Client: Which surface of the target does this minibinder cover? The target is hydroxymyristoyl-ACP dehydratase from Actinomycetes.

Target sequence: MRGLPELLTPFEWRFARVGPDTVRTSVDSNSAVFAGHFPERPVVPGVCLIDLVRQAAAELGFPVPPGLDVARARFVDAVRPGDELETTVSAGPDGQLTGAVRRRGEPVCQIRFAAP

Starting binder: MERRFYRAEHRGWLVRFLARDDRDAKRQVATLFGLPLSAAERIEVEPDPSPDPEEGTEMTRVRR

Folding the sequences together gives this model.
């Protein structure tokens, strides 16, 4: 698992397909993750969002090999319990996957995976 | 004017971001990696004089 930090107890991400390359998910307010991050101001860790995008790509049918590495991630806003997120995945000419996460149309993060 | 650029190398990642001071920078890295805040004090950070990254926090792989 060279591409990601050791996984936390992961969110049980549930997806609804809302387009050919886009899924929607809601952040489970009851996740045990929030007890450790942070009781007064809960936030989804960045590494969990990377995992969200990886699972979204698999849900959408993109090839996601075990241990797919992350080349770059950028986070521009915090994700909190109850947020509804839309994740769009695309593949470049060499098969490099990119995921963009938005909340209510606004950017949250972008993940670029390593080329296969 | 209180924020400045920071960088941290953690678990094979280079992280670049804006933070108010060392304490804030360490807490941001801990949050990013899902670590408890008690672990933040052990995270090494330093001011980054490099040109601005785009908005937000950037993570890239440290290549060896």
């Amino acid at each position: 698992m060279r591409g990601l930090p050791e996984l936390l107890t992961p969110f049980e991400w549930r997806f609804a397909r809302v387009g050919p390359d886009t899924v929607r998910t809601s952040v489970d307010s009851n996740s045990a993750v929030f007890a450790g991050h942070f009781p007064e101001r809960p936030v989804v860790p960045g590494v969990c969002l990377i995992d969200l995008v990886r699972q979204a790509a698999a849900e959408l049918g993109f090839p996601v090999p075990p241990g797919l590495d992350v080349a770059r991630a950028r986070f521009v806003d915090a994700v909190r319990p109850g947020d509804e997120l839309e994740t769009t995945v695309s593949a470049g000419p060499d098969g490099q996957l990119t995921g963009a996460v938005r909340r209510r149309g606004e950017p949250v993060c972008q993940i670029r995976f390593a080329a296969p | 004017m209180e924020r400045r650029f920071y960088r941290a190398e953690h678990r094979g990642w280079l992280v670049r971001f804006l933070a108010r001071d060392d304490r804030d920078a360490k807490r941001q890295v801990a949050t990013l990696f899902g670590l408890p805040l008690s672990a933040a004090e052990r995270i090494e950070v330093e001011p980054d004089p490099s040109p601005d990254p785009e908005e937000g926090t950037e993570m890239t792989r440290v290549r060896r």

Consultant: It covers the target's strand from A71 to F75, a helix beginning at G46 and V47, the loop carrying H37 and F38, and part of the N-terminus. The binder's third strand pairs with that target strand, while its first helix meets the target's helix and loop. The structures are computed, and every verdict on binding comes from a prediction about the interface, with nothing measured.

Client: What does H10F do in the first trial?

Consultant: H10, on the binder's first strand, has no lasting contact with the target. The mutant ranks better and becomes the current lead. Phenylalanine makes no stable contact either, so the contacts don't explain the gain.

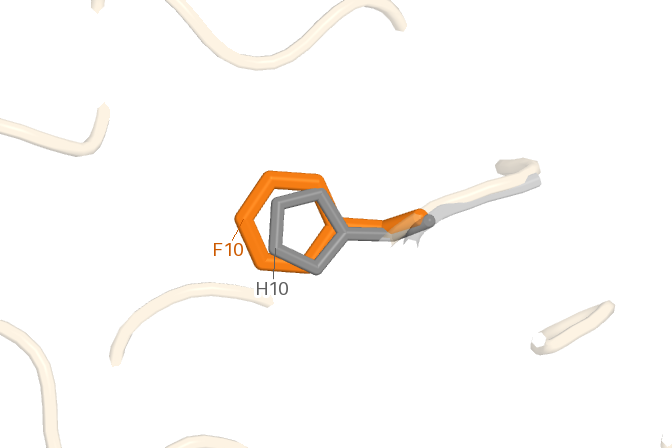
The binder's H10F mutation, with the old side chain gray and the new one orange; target residues, blue in these close-ups, are too distant to appear here. Here and below, any dashes link polar atoms that lie close in one sampled model; the text goes by what most predictions agree on, which may be fewer bonds.

Client: With H10F carried forward, what about G34L?

Consultant: This binder loop glycine hydrogen bonds through its backbone to the target's H37. With leucine, the design is less likely to bind, by the model. The new side chain rests against the target's V33, H37 and P45, but the hydrogen bond is gone. Glycine may allow a backbone shape that the bond needs.

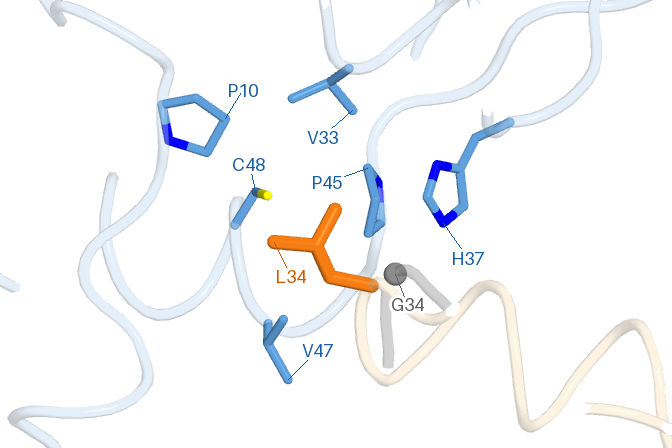
G34L, with target residues including V33, H37 and P45.

Client: How does G56I fare?

Consultant: G56, in the loop before the binder's third strand, only grazes the target's R74, F75 and V76. Isoleucine ranks worse. It leans on R74 and V76, and new contacts appear elsewhere, including a salt bridge from binder R11 to target E6. However, the target's R74 loses its packing with binder E54 and its hydrogen bond from the backbone of binder E55. A branched side chain probably distorts the loop.

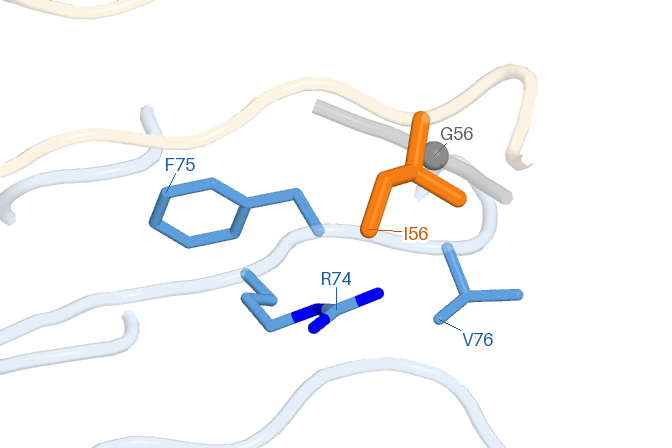
G56I beside the target's R74, F75 and V76.

Client: And E58Y, within that third strand?

Consultant: The binder's E58 lies against the target's R72 and R74 and forms salt bridges with them. The model makes this mutant less likely to bind. Tyrosine still touches those arginines and hydrogen bonds to R74, though the salt bridges go. Lost charge need not be the cause, since the bulky ring may simply fit poorly there.

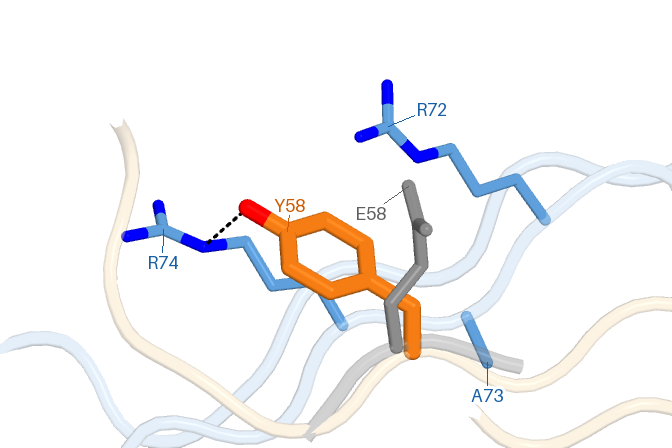
E58Y with the target's R72, A73 and R74.

Client: What happens when R61D reverses a charge?

Consultant: R61, further along the binder's third strand, forms a salt bridge with the target's D69. The reversal ranks worse. Aspartate pairs with the target's R2 instead, and binder E58 stops resting against target R72. The acidic D69 plausibly favors a long, positive neighbor.

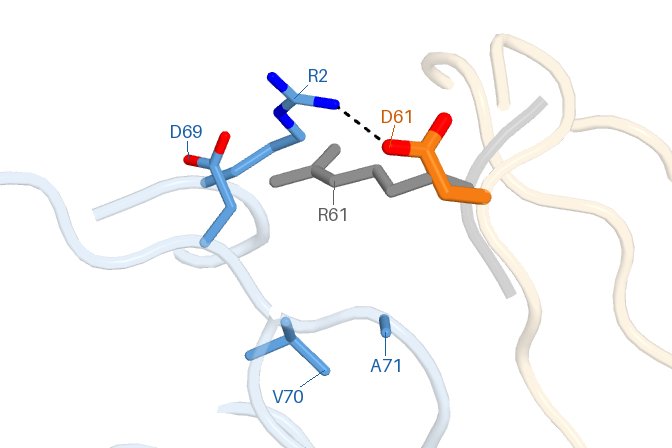
R61D among the target's R2, D69, V70 and A71.

Client: What does R11G do?

Consultant: R11, in the loop after the binder's first strand, lies against the target's L7. Removing its side chain leaves the design less likely to bind, by the model. Glycine just brushes target G3, binder W13 picks up target L4, and binder E58 loses its packing with target R72. Arginine's reach or charge may matter here.

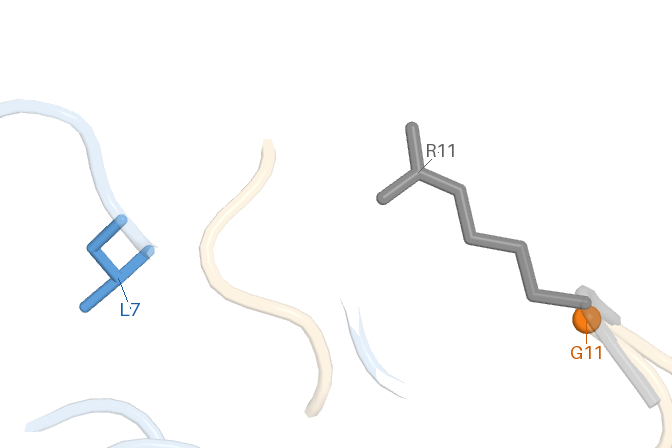
R11G near the target's L7.

Client: And R11I at the same position?

Consultant: This replaces the arginine touching target L7 with a branched hydrophobic residue. It ranks worse than the current lead. Isoleucine finds no lasting partner on the target, which suggests that hydrophobicity alone cannot stand in for arginine.

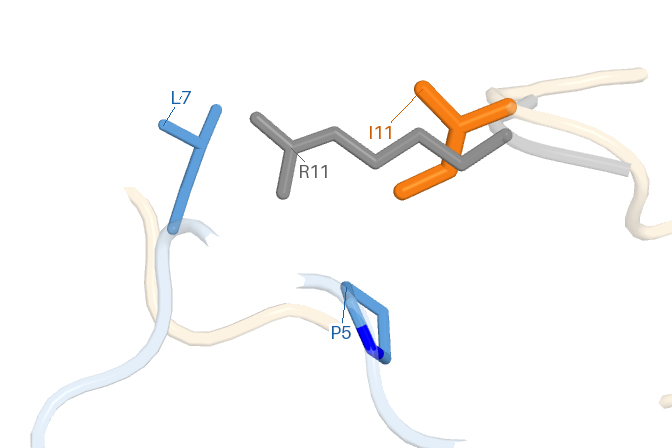
R11I with the target's P5 and L7.

Client: How does E58L compare with the current lead?

Consultant: It removes the binder glutamate that touches and pairs with the target's R72 and R74. The ranking is about the same, and the lead keeps E58. Leucine preserves the packing against those arginines without the salt bridges. Taken with the tyrosine result, this suggests that fit matters more than charge at this position.

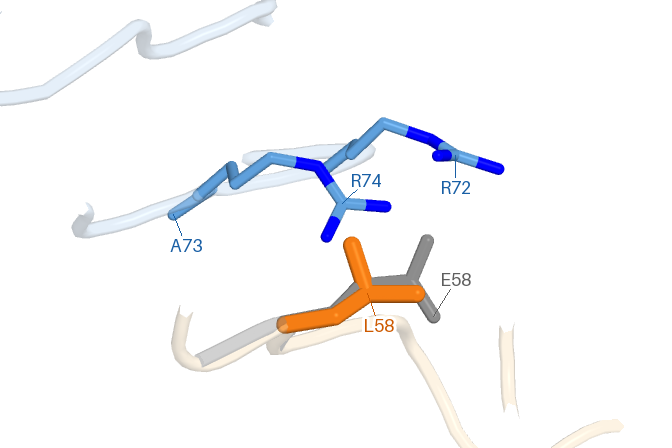
E58L beside the target's R72, A73 and R74.

Client: What about R11Y?

Consultant: Here an aromatic ring replaces the binder arginine lying against target L7. By the model, binding becomes less likely. Tyrosine holds no stable contact, although binder F33 gains one with target P5. A large side chain is apparently not enough in this loop.

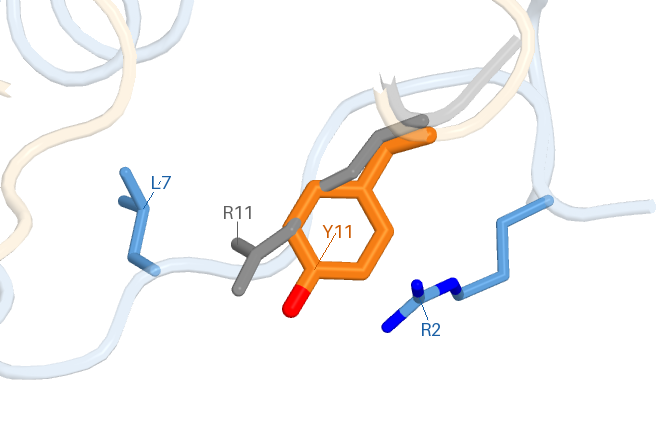
R11Y with the target's R2 and L7.

Client: What comes of E54Q?

Consultant: E54, in a binder loop, meets the target's R74 through packing, a salt bridge and a hydrogen bond from its own backbone. Glutamine leaves the ranking essentially unchanged and is not carried forward. It loses the salt bridge but still lies against R74 and hydrogen bonds to it, so a neutral polar contact seems sufficient.

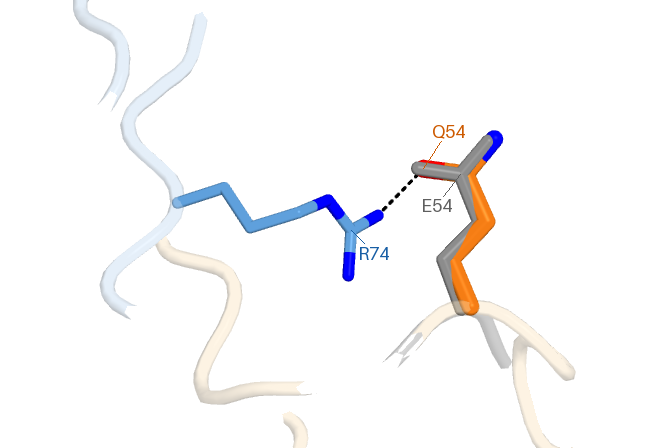
E54Q next to the target's R74.

Client: And the trial with M59Y?

Consultant: M59 sits midway along the binder's third strand, pairing backbone to backbone with target A73 while touching target F75. The mutant ranks far worse. The model cannot place it on the target with confidence, so its contacts are unknown. One inference is that a space suited to flexible methionine cannot take a rigid ring with a polar tip.

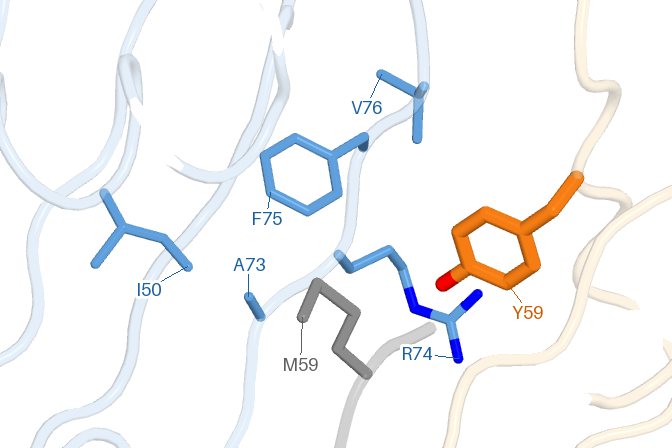
M59Y laid onto the earlier design's pose, with the target's I50 and A73 through V76.

Client: How does R61W turn out?

Consultant: It replaces the binder arginine that pairs with target D69. The design is less likely to bind, by the model. Tryptophan settles against target G3 and offers no salt bridge. Since aspartate also lost ground here, the pairing with D69 looks useful.

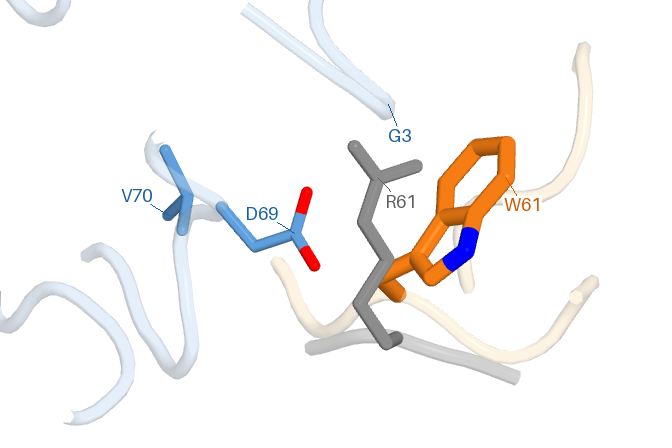
R61W near the target's G3, D69 and V70.

Client: What about T60W, next door?

Consultant: The binder's T60 rests against the target's R72. Tryptophan there ranks far worse. It still touches R72, while binder E58 loses its packing with that arginine and binder T57 gains contact with target F75. These modest shifts don't explain so large a drop, though the ring may crowd the paired strands.

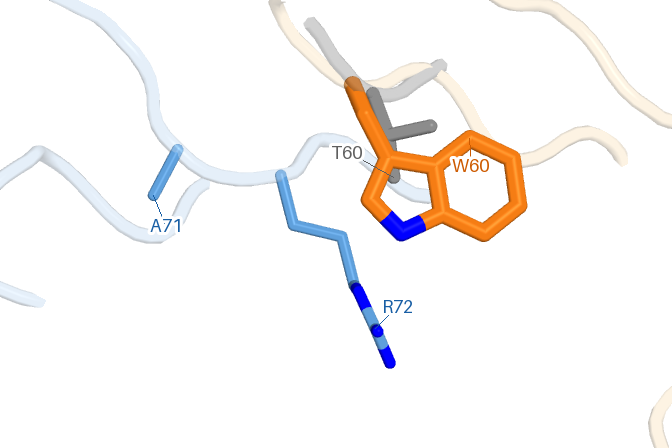
T60W beside the target's A71 and R72.

Client: In the binder's first helix, what does L32Y do?

Consultant: L32 makes backbone hydrogen bonds with the backbone of the target's G46 and V47, and nestles against target F75. The model rates the mutant less likely to bind. Tyrosine retains all those contacts, so they leave the result unexplained. Leucine's smaller, wholly nonpolar side chain may fit better.

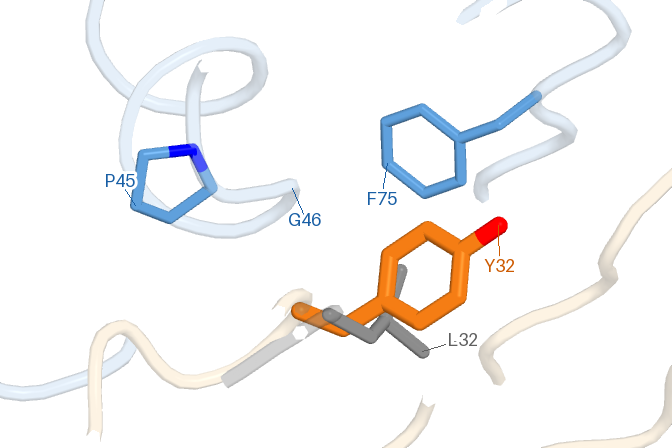
L32Y with the target's P45, G46 and F75.

Client: And F33S, in the same helix?

Consultant: The binder's F33 presses against the target's V47. With serine, the design is far less likely to bind, by the model. Serine only skims target L8 and V47, and the surrounding interface shifts. Binder T31 and L37 leave target F38, and binder E58 loses its packing with target R74. New contacts include binder A30 with target F38 and binder W13 with target I50. The phenyl ring probably seats the helix on this hydrophobic patch.

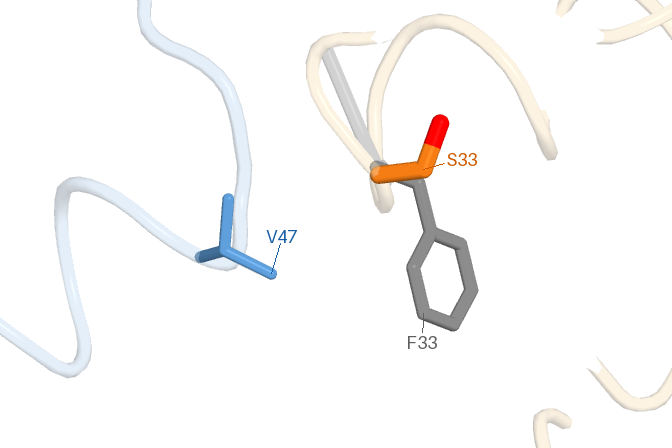
F33S next to the target's V47.

Client: What is the effect of L37K?

Consultant: L37, in the binder's second helix, touches the target's F38. The mutant ranks about level with the current lead, which keeps leucine. Lysine has no persistent target contact, so this bit of hydrophobic packing appears dispensable.

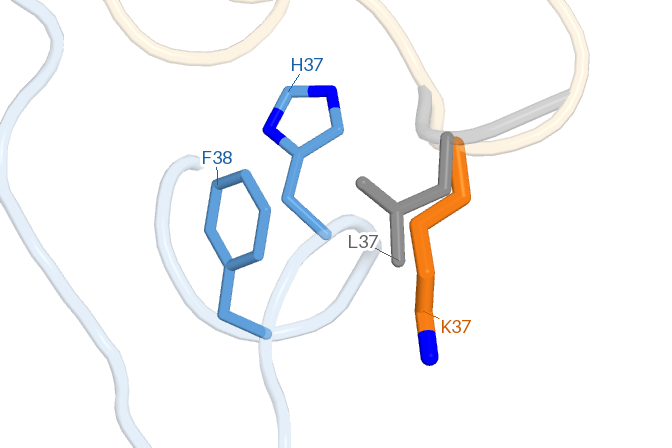
L37K near the target's H37 and F38.

Client: How about S50N?

Consultant: S50 lies in the long loop before the binder's third strand, without a stable target contact. The mutant is more likely to bind, by the model, and H10F+S50N becomes the current lead. Asparagine makes no lasting contact itself, but binder D52 gains a salt bridge with target R72. The mutation may favor a loop shape that turns D52 toward the arginine.

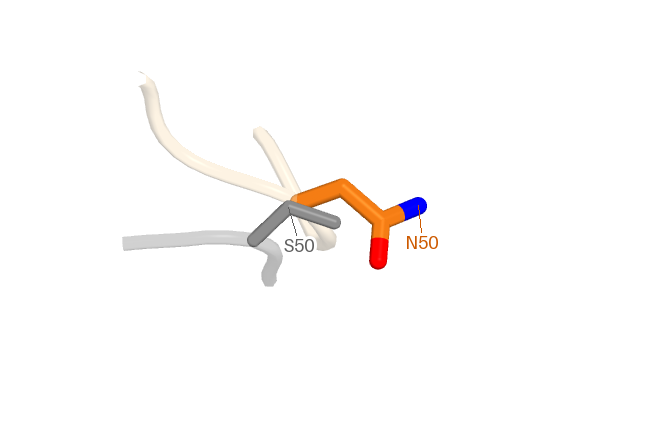
S50N, with no target residue near enough to be drawn.

Client: On that lead, what does R11Q do?

Consultant: The binder's R11 now makes only glancing contact with target E6. Glutamine ranks worse, and merely brushes target P5. Every replacement tried here removes a positive charge, so attraction to the acidic E6 could contribute, but such faint contacts cannot settle it.

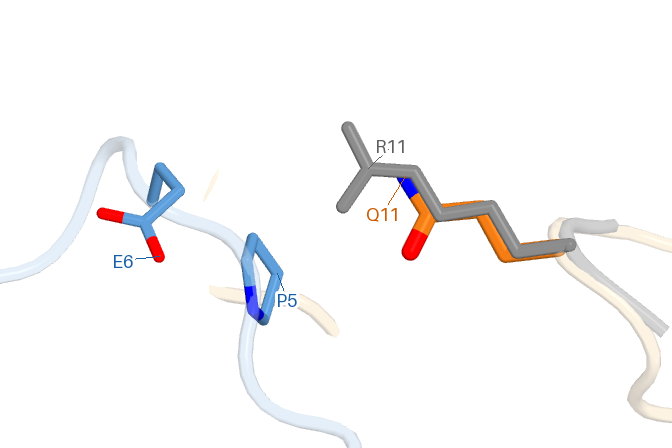
R11Q with the target's P5 and E6.

Client: And E54Y?

Consultant: In this lead, binder E54 forms salt bridges with target R72 and R74, and keeps its packing and backbone hydrogen bond with R74. Tyrosine makes binding less likely, by the model. It lies against target R74 and V76 without those polar links. Binder D52 and E58 also lose their salt bridges to R72, and binder E55 its backbone bond to R74. Because glutamine was tolerated on the earlier lead, disruption of the loop by the ring is a likelier cause than lost charge alone.

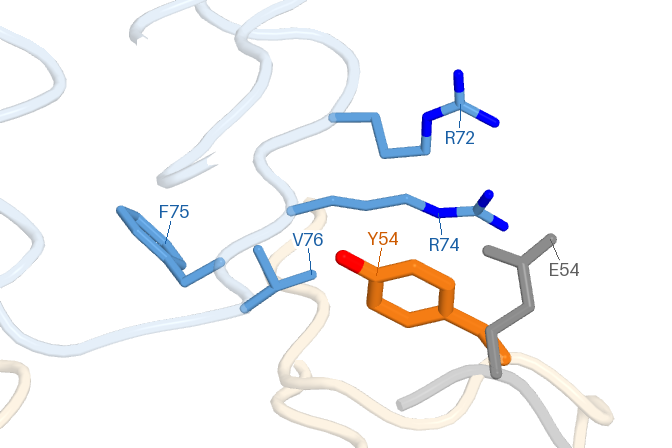
E54Y among the target's R72, R74, F75 and V76.

Client: Which design is best overall?

Consultant: H10F+S50N, which ranks far better than the start and has a confidently predicted interface, although neither new side chain steadily touches the target.

Final binder: MERRFYRAEFRGWLVRFLARDDRDAKRQVATLFGLPLSAAERIEVEPDPNPDPEEGTEMTRVRR

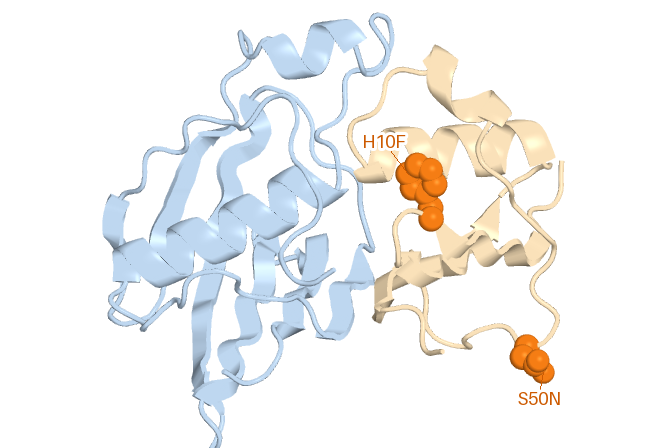
The whole final complex, with the target pale blue, the binder pale orange and the side chains of H10F+S50N as orange spheres.

Client: So what does this target want from a binder?

Consultant: The predictions favor a strand that pairs with the target's A73 and F75 through binder M59 and T57. Along it, they prefer flexible, nonpolar methionine at 59, compact threonine at 60 and arginine at 61, facing target D69. In the binder's first helix, they favor hydrophobic L32 and F33 against target F75 and V47, followed by glycine at 34.

Around the target's R72 and R74, the best-ranked binder places acidic D52, E54 and E58, though glutamine at 54 or leucine at 58 is tolerated singly, as is lysine at 37 elsewhere. The predictions also favor binder F10, R11, N50 and G56. They disfavor aromatic rings at binder positions 32, 54 and 58 through 61, bulky replacements for glycines 34 and 56, and a small polar residue in place of F33.